# Fitting a nanobody to the exposed loops of CdiI

A site built largely from loops poses an awkward chemical problem. On CdiI, a ribonuclease toxin immunity protein from Gammaproteobacteria, the rings of a tryptophan, a proline and a phenylalanine lie among polar and acidic residues. A binder has to cover nonpolar surface while leaving the polar groups in reach of water or a suitable partner.

The target sequence is: MNELFGQPYNEADPCWVVMCYMDIMYSDGRFIRAIECIVNRWGYSTDGAYCNFPDENSPFDEEHFEGVEFSYGYPPKDEDTIVVSEAVCSKFIRLACEKYLQRHPGTIKGTVLFSLL

The starting nanobody, of 122 residues, is: ELQLVESGGGLVQAGGSLTVSCAASGRDIANQPAAWSRQAPGKERELVAGISASGYLRYADTVKGRFTISRDNAKNTLYLQMNSLKPEDTAMYYCAAHLPNPDHPVVFEWYWGQGTQVTVSG

Modelled complex:
Amino acid sequence: MNELFGQPYNEADPCWVVMCYMDIMYSDGRFIRAIECIVNRWGYSTDGAYCNFPDENSPFDEEHFEGVEFSYGYPPKDEDTIVVSEAVCSKFIRLACEKYLQRHPGTIKGTVLFSLL
Amino acid sequence: ELQLVESGGGLVQAGGSLTVSCAASGRDIANQPAAWSRQAPGKERELVAGISASGYLRYADTVKGRFTISRDNAKNTLYLQMNSLKPEDTAMYYCAAHLPNPDHPVVFEWYWGQGTQVTVSG
């Protein structure tokens, strides 16, 4: 119901996973926290929706990637996972934040969100 | 202030067994993700075994059935029991723990020890 991008997603667009992630964070009331974490390169995940940054210092090879990883599932499958560039990630952050601010104009949460951008 | 100190390495004959230990001090590694990795001369460092915060275990295919990761939370110590050792297991063995960054506690980082040498003669 409260979705920023909204289903159905175009599954031919592999970035549907990013839109799905943002919609889950929004509907769960976690959107602002998620954006705060992502802009600080911390990542932010819940049950079934994941955003991970690479960590070259990790003992685990799957954390040695380039970009920002988004995935969906319990556990995520390869087709429900995408690694996007930081530029693409920033584009989706801006789009999601614009949609949020249109729905919540003049709020304290909206002012905080704008300051993170 | 965290120190991870590996010990128990040495020379062992092929087919033998060895236990290496990683004693943590300065910070508590109990119930935190931890791992053993190894690096042989001229090779990249590779995962050997991991243990999740909840206790799930993961092993490299090359060591499955021969190595066992464990820990003793009361002693703040991580272990790797190595059985049926092969010359290919010769490497420097490093422990790592995944802990909050003290300056930014929502951020978890991997901290590494200095390593202990295991040499398996054939």

Numbering runs sequentially along each chain and follows no antibody scheme. However plausible they look, all structures and binding effects here are computed, and none is measured.

In the starting model, the binder's CDR3 loop sets Val106 and Val107 against target Trp42, and Trp110 along the target loop from Asn57 to Phe60. Binder Ala35, Leu47, Arg58 and Trp112 also meet that loop, and Arg58 pairs with target Glu62. Each candidate is made from the best design so far, called the incumbent, and compared with it.

## 1. V107I and W110N

Per the model, V107I with W110N probably lowers affinity for the target sharply. In the incumbent, binder Val107 rests on target Trp42, while binder Trp110 covers target Ser58, Pro59 and Phe60 and makes a backbone hydrogen bond to Asn57. The candidate cannot be placed reliably, so its contacts are unknown. A small, polar asparagine seems a poor substitute for a broad indole ring, but either replacement could contribute. The starting design stays.

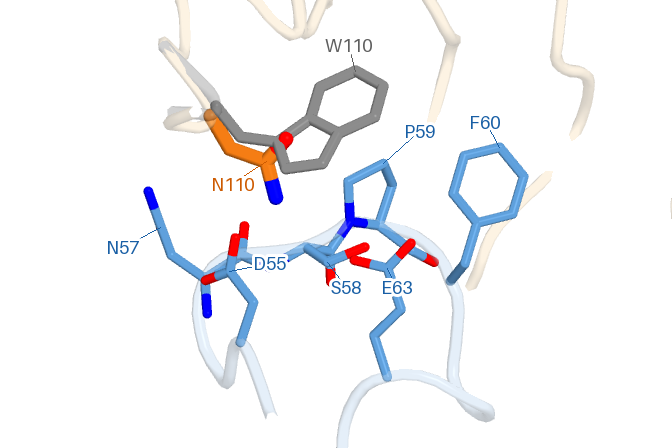
W110N is laid onto the incumbent's pose near target Asn57 to Phe60, with the old side chain gray, the new one orange and target residues blue. The close-ups each come from a single predicted structure, whose polar contacts are dashed; some don't hold up in repeat predictions, and the text doesn't count them.

## 2. R58M

Under R58M, the interface is predicted to become weaker. Binder Arg58, in CDR2, does two jobs: it lies against target Phe60 and forms a salt bridge with target Glu62. Methionine keeps a long, flexible chain but has no charge. Loss of the salt bridge is a reasonable explanation, although no dependable structure supports it. The incumbent keeps Arg58.

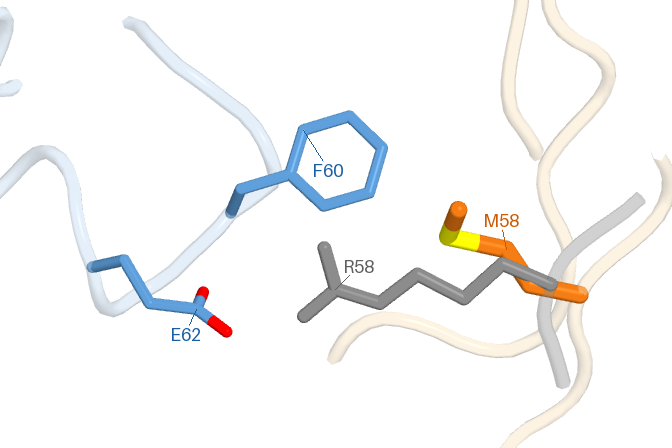
R58M is shown beside target Phe60 and Glu62.

## 3. P33E and H104I

P33E and H104I in the binder are expected to raise affinity. In CDR1, Pro33 has no consistent contact, and Glu33 only grazes target Phe60. In CDR3, His104 skims target Trp42, whereas Ile104 packs against it. Binder Trp110 also gains packing on target Asn57.

A branched hydrocarbon suits the nonpolar surface of a tryptophan, which makes Ile104 an attractive explanation, but the replacements arrive together and neither can take sole credit. Both are carried forward in the new incumbent.

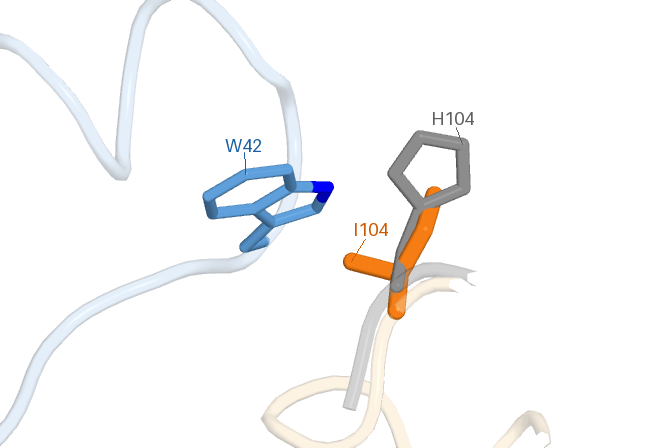
H104I is shown beside target Trp42.

## 4. V106F and F108Y

Relative to the incumbent, V106F with F108Y is predicted to bind about the same. Binder position 106 meets target Trp42 as either valine or phenylalanine, so the larger ring brings no evident advantage. Position 108, also in CDR3, makes no lasting target contact with or without the tyrosine hydroxyl. Neither replacement is kept.

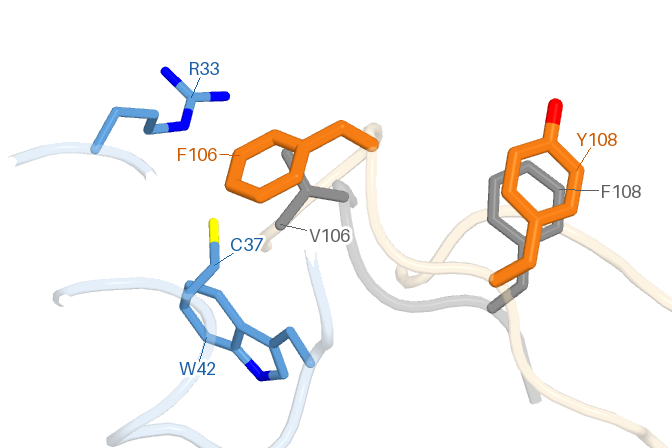
V106F and F108Y appear with target Arg33, Cys37 and Trp42.

## 5. E33V and W110V

The E33V and W110V candidate is likely, by prediction, to bind far less avidly than the incumbent. Binder Glu33 has only a glancing contact with target Phe60, but binder Trp110 spans target Asn57 through Phe60. No reliable complex emerges. Valine is probably too short to cover that stretch, though the loss of Glu33 may also matter. The incumbent stands.

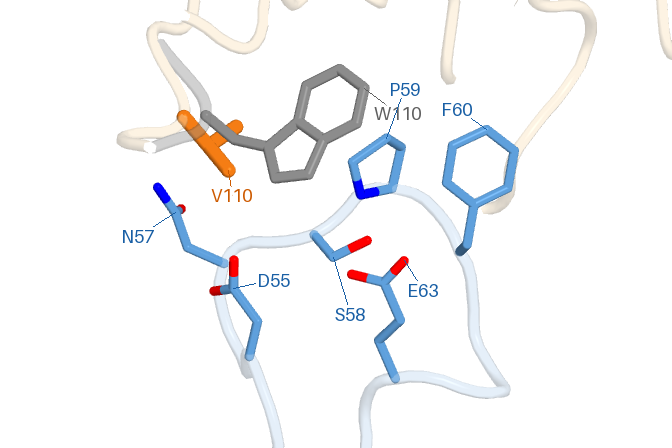
W110V is overlaid on the incumbent's pose beside target Asn57, Ser58, Pro59 and Phe60.

## 6. I104V and V106I

Per the model, I104V with V106I probably leaves affinity about where it is. One CDR3 side chain loses a carbon and the other gains one, and both still lie against target Trp42. This patch appears to tolerate small exchanges among aliphatic residues, although opposite effects could be cancelling. The incumbent retains Ile104 and Val106.

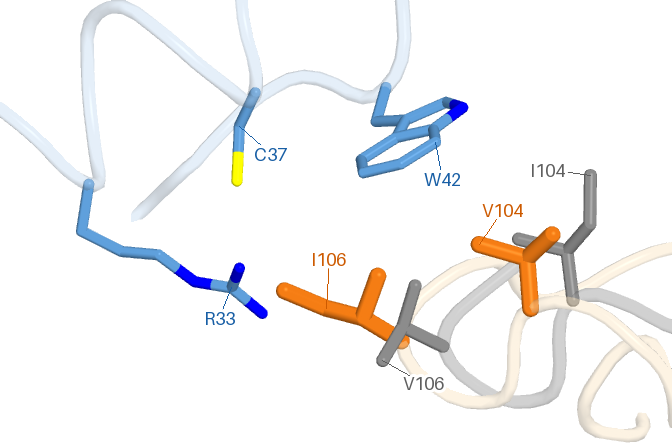
I104V and V106I appear with target Arg33, Cys37 and Trp42.

## 7. R58N and I104L

Under R58N and I104L, the modelled interface becomes weaker. Binder Asn58, short and neutral, loses arginine's salt bridge to target Glu62 and scarcely reaches target Phe60. Binder Leu104 packs against target Trp42, as isoleucine does. The contacts point toward position 58, without excluding a cost from leucine's different shape. Both replacements are dropped.

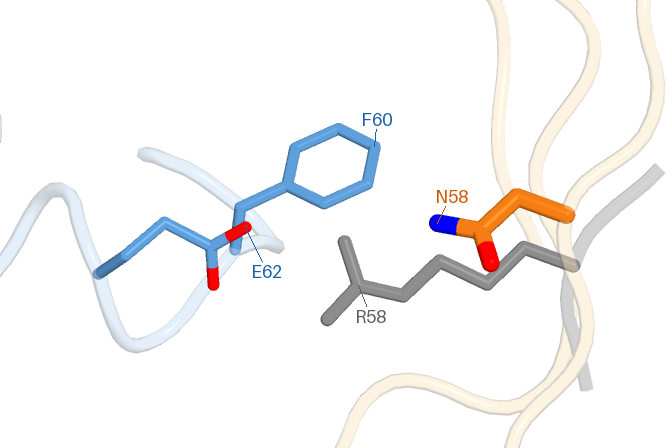
R58N is shown with target Phe60 and Glu62.

## 8. R58E and W110I

R58E and W110I in the binder are expected to lower affinity greatly. The model finds no trustworthy arrangement, so any explanation rests on the old contacts. Glutamate would put a negative charge near target Glu62, where arginine supplies a positive one. Isoleucine is hydrophobic but lacks the flat surface that tryptophan lays along target Asn57 to Phe60. Either could be costly, and the incumbent is unchanged.

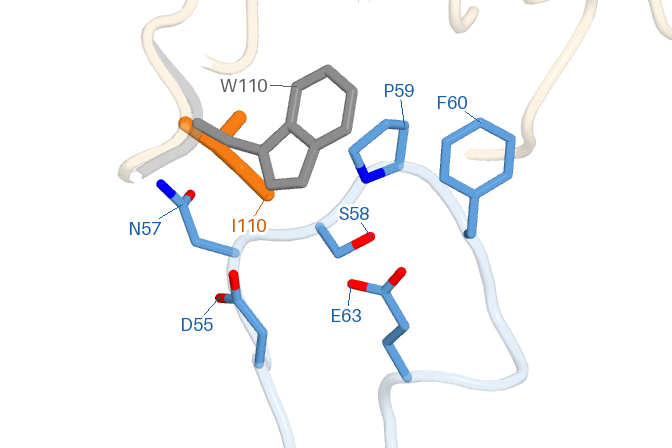
W110I is laid onto the incumbent's pose near target Asn57 to Phe60.

## 9. A35V

Relative to the incumbent, A35V probably binds worse, according to the prediction. This CDR1 position sits against target Pro59 both before and after, so the contacts alone do not explain the loss. One possibility is that the space fits alanine's methyl group but is cramped for a branched side chain. Ala35 stays in the binder.

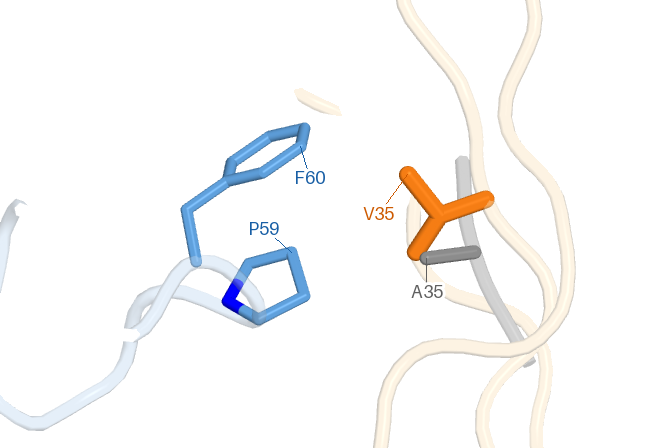
A35V is shown beside target Pro59 and Phe60.

## 10. V107L and W110H

The V107L and W110H candidate is predicted to bind much less avidly than the incumbent. The original residues meet target Trp42 and the target's Asn57 to Phe60 loop respectively, and the new ones cannot be located with confidence. Leucine preserves hydrocarbon character, whereas histidine, though aromatic, is smaller and more polar than tryptophan. That makes W110H the likelier cause, but the pair does not isolate it. This candidate is set aside.

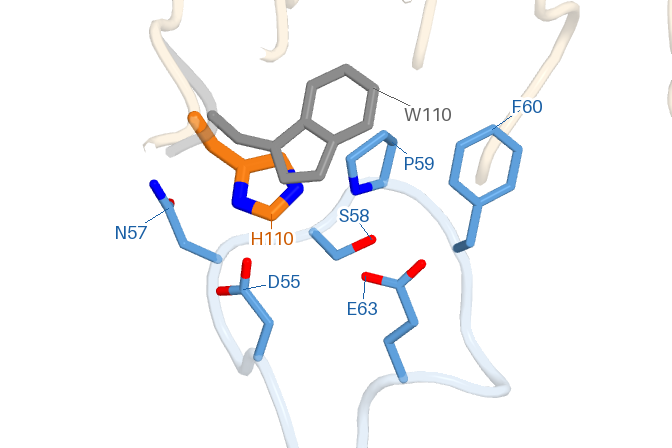
W110H is overlaid on the incumbent's pose with target Asn57, Ser58, Pro59 and Phe60.

## 11. I104W and W110I

Per the model, I104W with W110I probably causes a large drop in affinity. Binder Ile104, which lies on target Trp42, becomes much bulkier, while binder position 110 loses the rings that cover target Asn57 to Phe60. No convincing bound structure results. A tryptophan added elsewhere in CDR3 apparently does not make up for the one removed, and it may crowd its own site. The incumbent remains.

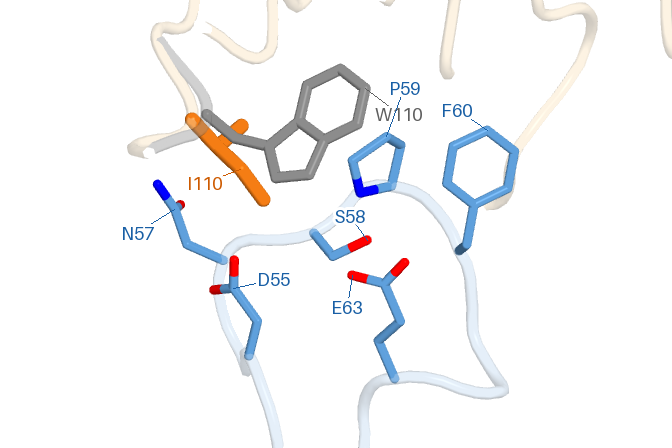
W110I is placed on the incumbent's pose among target Asp55, Asn57 to Phe60, and Glu63.

## 12. E33K and V106K

Under E33K and V106K, the interface is expected to become far weaker. The first replacement reverses a charge at the edge of target Phe60, and the second puts a charged side chain where valine meets target Trp42. The new geometry is uncertain. Lysine at 106 might pay to shed water or be repelled by nearby target Arg30 and Arg33, but its effect cannot be separated from that of E33K. Neither is carried forward.

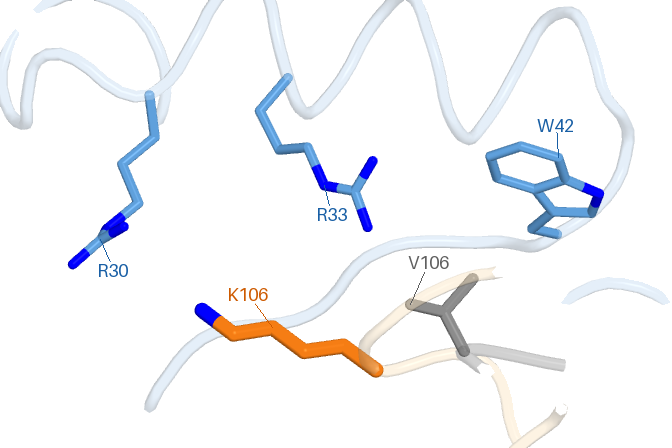
V106K appears with target Arg30, Arg33 and Trp42.

## 13. E33F

E33F in the binder is expected to lower affinity severely. Glu33 only brushes target Phe60, and one might imagine a second aromatic ring improving that contact, yet the candidate has no well-defined placement. So light an original contact does not explain so large a loss. The ring may be too bulky, or glutamate may support the binder's loop conformation. The incumbent keeps Glu33.

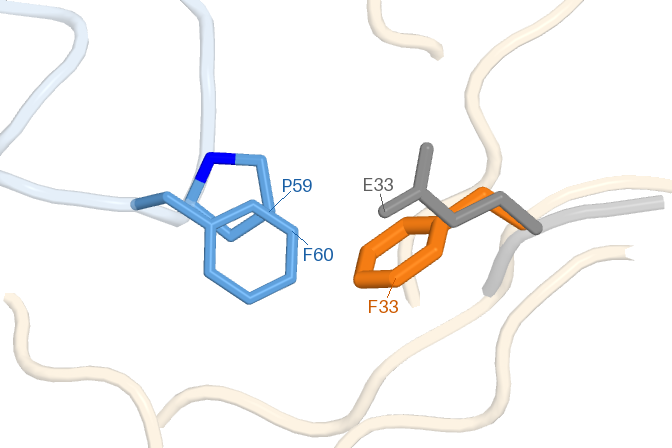
E33F is laid onto the incumbent's pose beside target Pro59 and Phe60.

## 14. R58K and I104R

Relative to the incumbent, R58K with I104R is predicted to bind worse. Binder Lys58 preserves both the packing on target Phe60 and the salt bridge to target Glu62. Binder Arg104, however, makes only marginal contact with target Trp42. Losing that nonpolar packing is a plausible cause, although lysine may also be an imperfect stand-in for arginine. The incumbent holds.

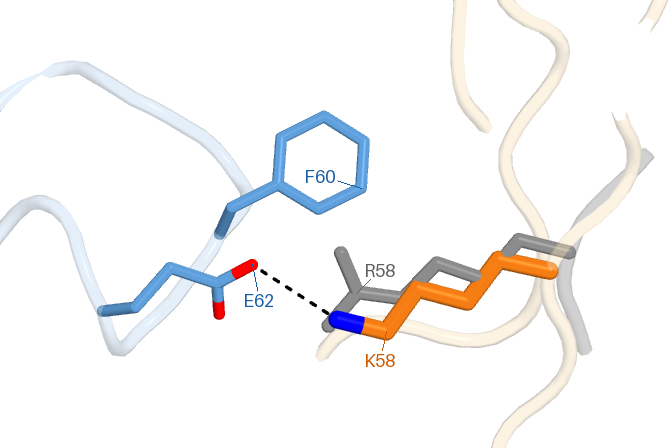
R58K is shown beside target Phe60 and Glu62.

## 15. E33M

The E33M candidate is likely, in the model, to bind less avidly than the incumbent. Binder Met33 packs against target Phe60, which glutamate hardly reaches, so here added contact accompanies a poorer result. Together with E33F, this suggests that a large nonpolar side chain is unwelcome, or that glutamate contributes something the contacts do not show. The replacement is not kept.

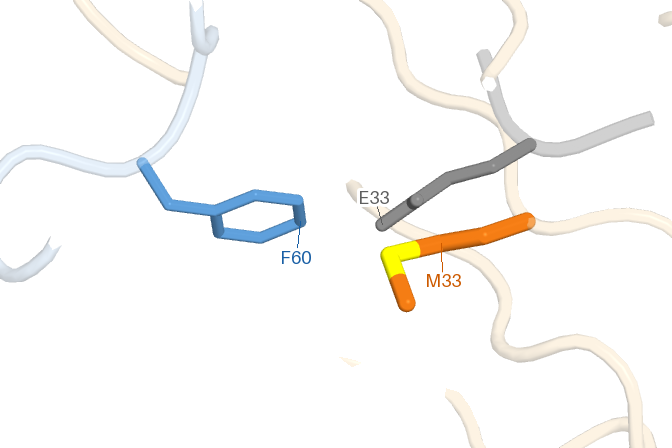
E33M is shown with target Phe60.

## 16. W110M

Per the model, W110M probably lowers affinity by a wide margin. Tryptophan's coverage of target Asn57 to Phe60 gives way to a complex that cannot be modelled with assurance. Because this replacement comes alone, it isolates position 110, and the result agrees with every paired replacement there. Methionine is sizeable and nonpolar, so the loop seems to need the breadth and rigidity of the indole as well. The binder keeps Trp110.

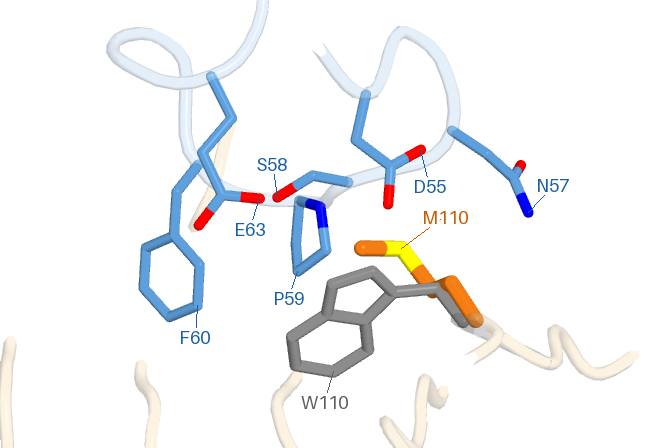
W110M is overlaid on the incumbent's pose near target Asn57 to Phe60.

## 17. V107L

Under V107L, the interface is predicted to become stronger. Both side chains meet target Trp42 from CDR3, and leucine's longer reach may let it fit the ring more closely. Since leucine helps on its own, the loss in candidate 10 is best attributed to W110H: a damaging replacement can hide a useful one. This candidate becomes the incumbent.

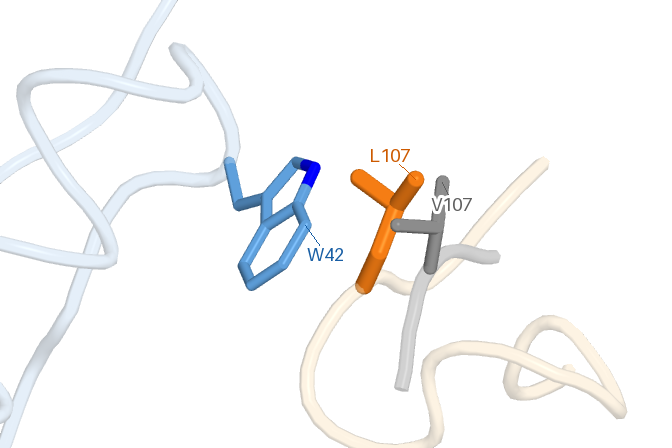
V107L is shown beside target Trp42.

## The resulting design

The best design overall is: ELQLVESGGGLVQAGGSLTVSCAASGRDIANQEAAWSRQAPGKERELVAGISASGYLRYADTVKGRFTISRDNAKNTLYLQMNSLKPEDTAMYYCAAHLPNPDIPVLFEWYWGQGTQVTVSG

It carries P33E, H104I and V107L and is predicted to bind far better than the start, with moderate confidence in the modelled interface. In this structure, binder Trp110 also forms a hydrogen bond with target Ser58.

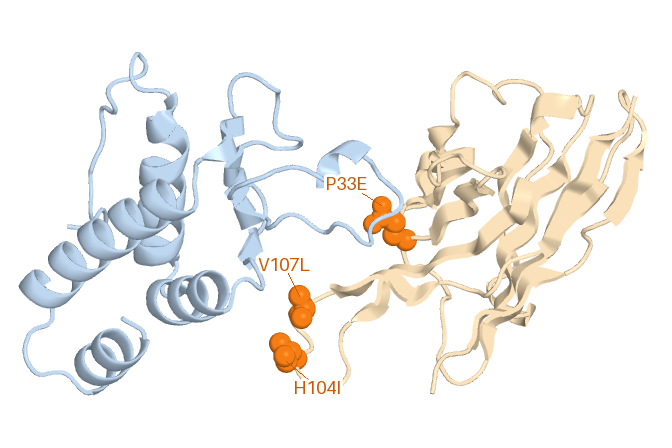
The final complex shows the target in pale blue and the binder in pale orange, with the P33E, H104I and V107L side chains as orange spheres.

## What CdiI wants from a binder

Along the target loop from Asn57 to Phe60, the predictions favor tryptophan at binder position 110, a small alanine at 35, and arginine at 58, where length and positive charge serve target Phe60 and Glu62 together. Framework Leu47 meets target Phe60, and framework Trp112 meets target Asn57 and Pro59, but neither is varied here.

Around target Trp42, they favor medium-sized nonpolar side chains: isoleucine at binder position 104, valine at 106 and leucine at 107, with some latitude at the first two. At binder position 33, glutamate fares better than methionine or phenylalanine despite making little direct contact.

The predictions argue most strongly against replacing binder Trp110. They also disfavor removing the positive charge at 58, enlarging 35 to valine, and placing nonpolar bulk at 33. Positive charges at 104 or 106 look unwise too, although that evidence comes only from paired replacements.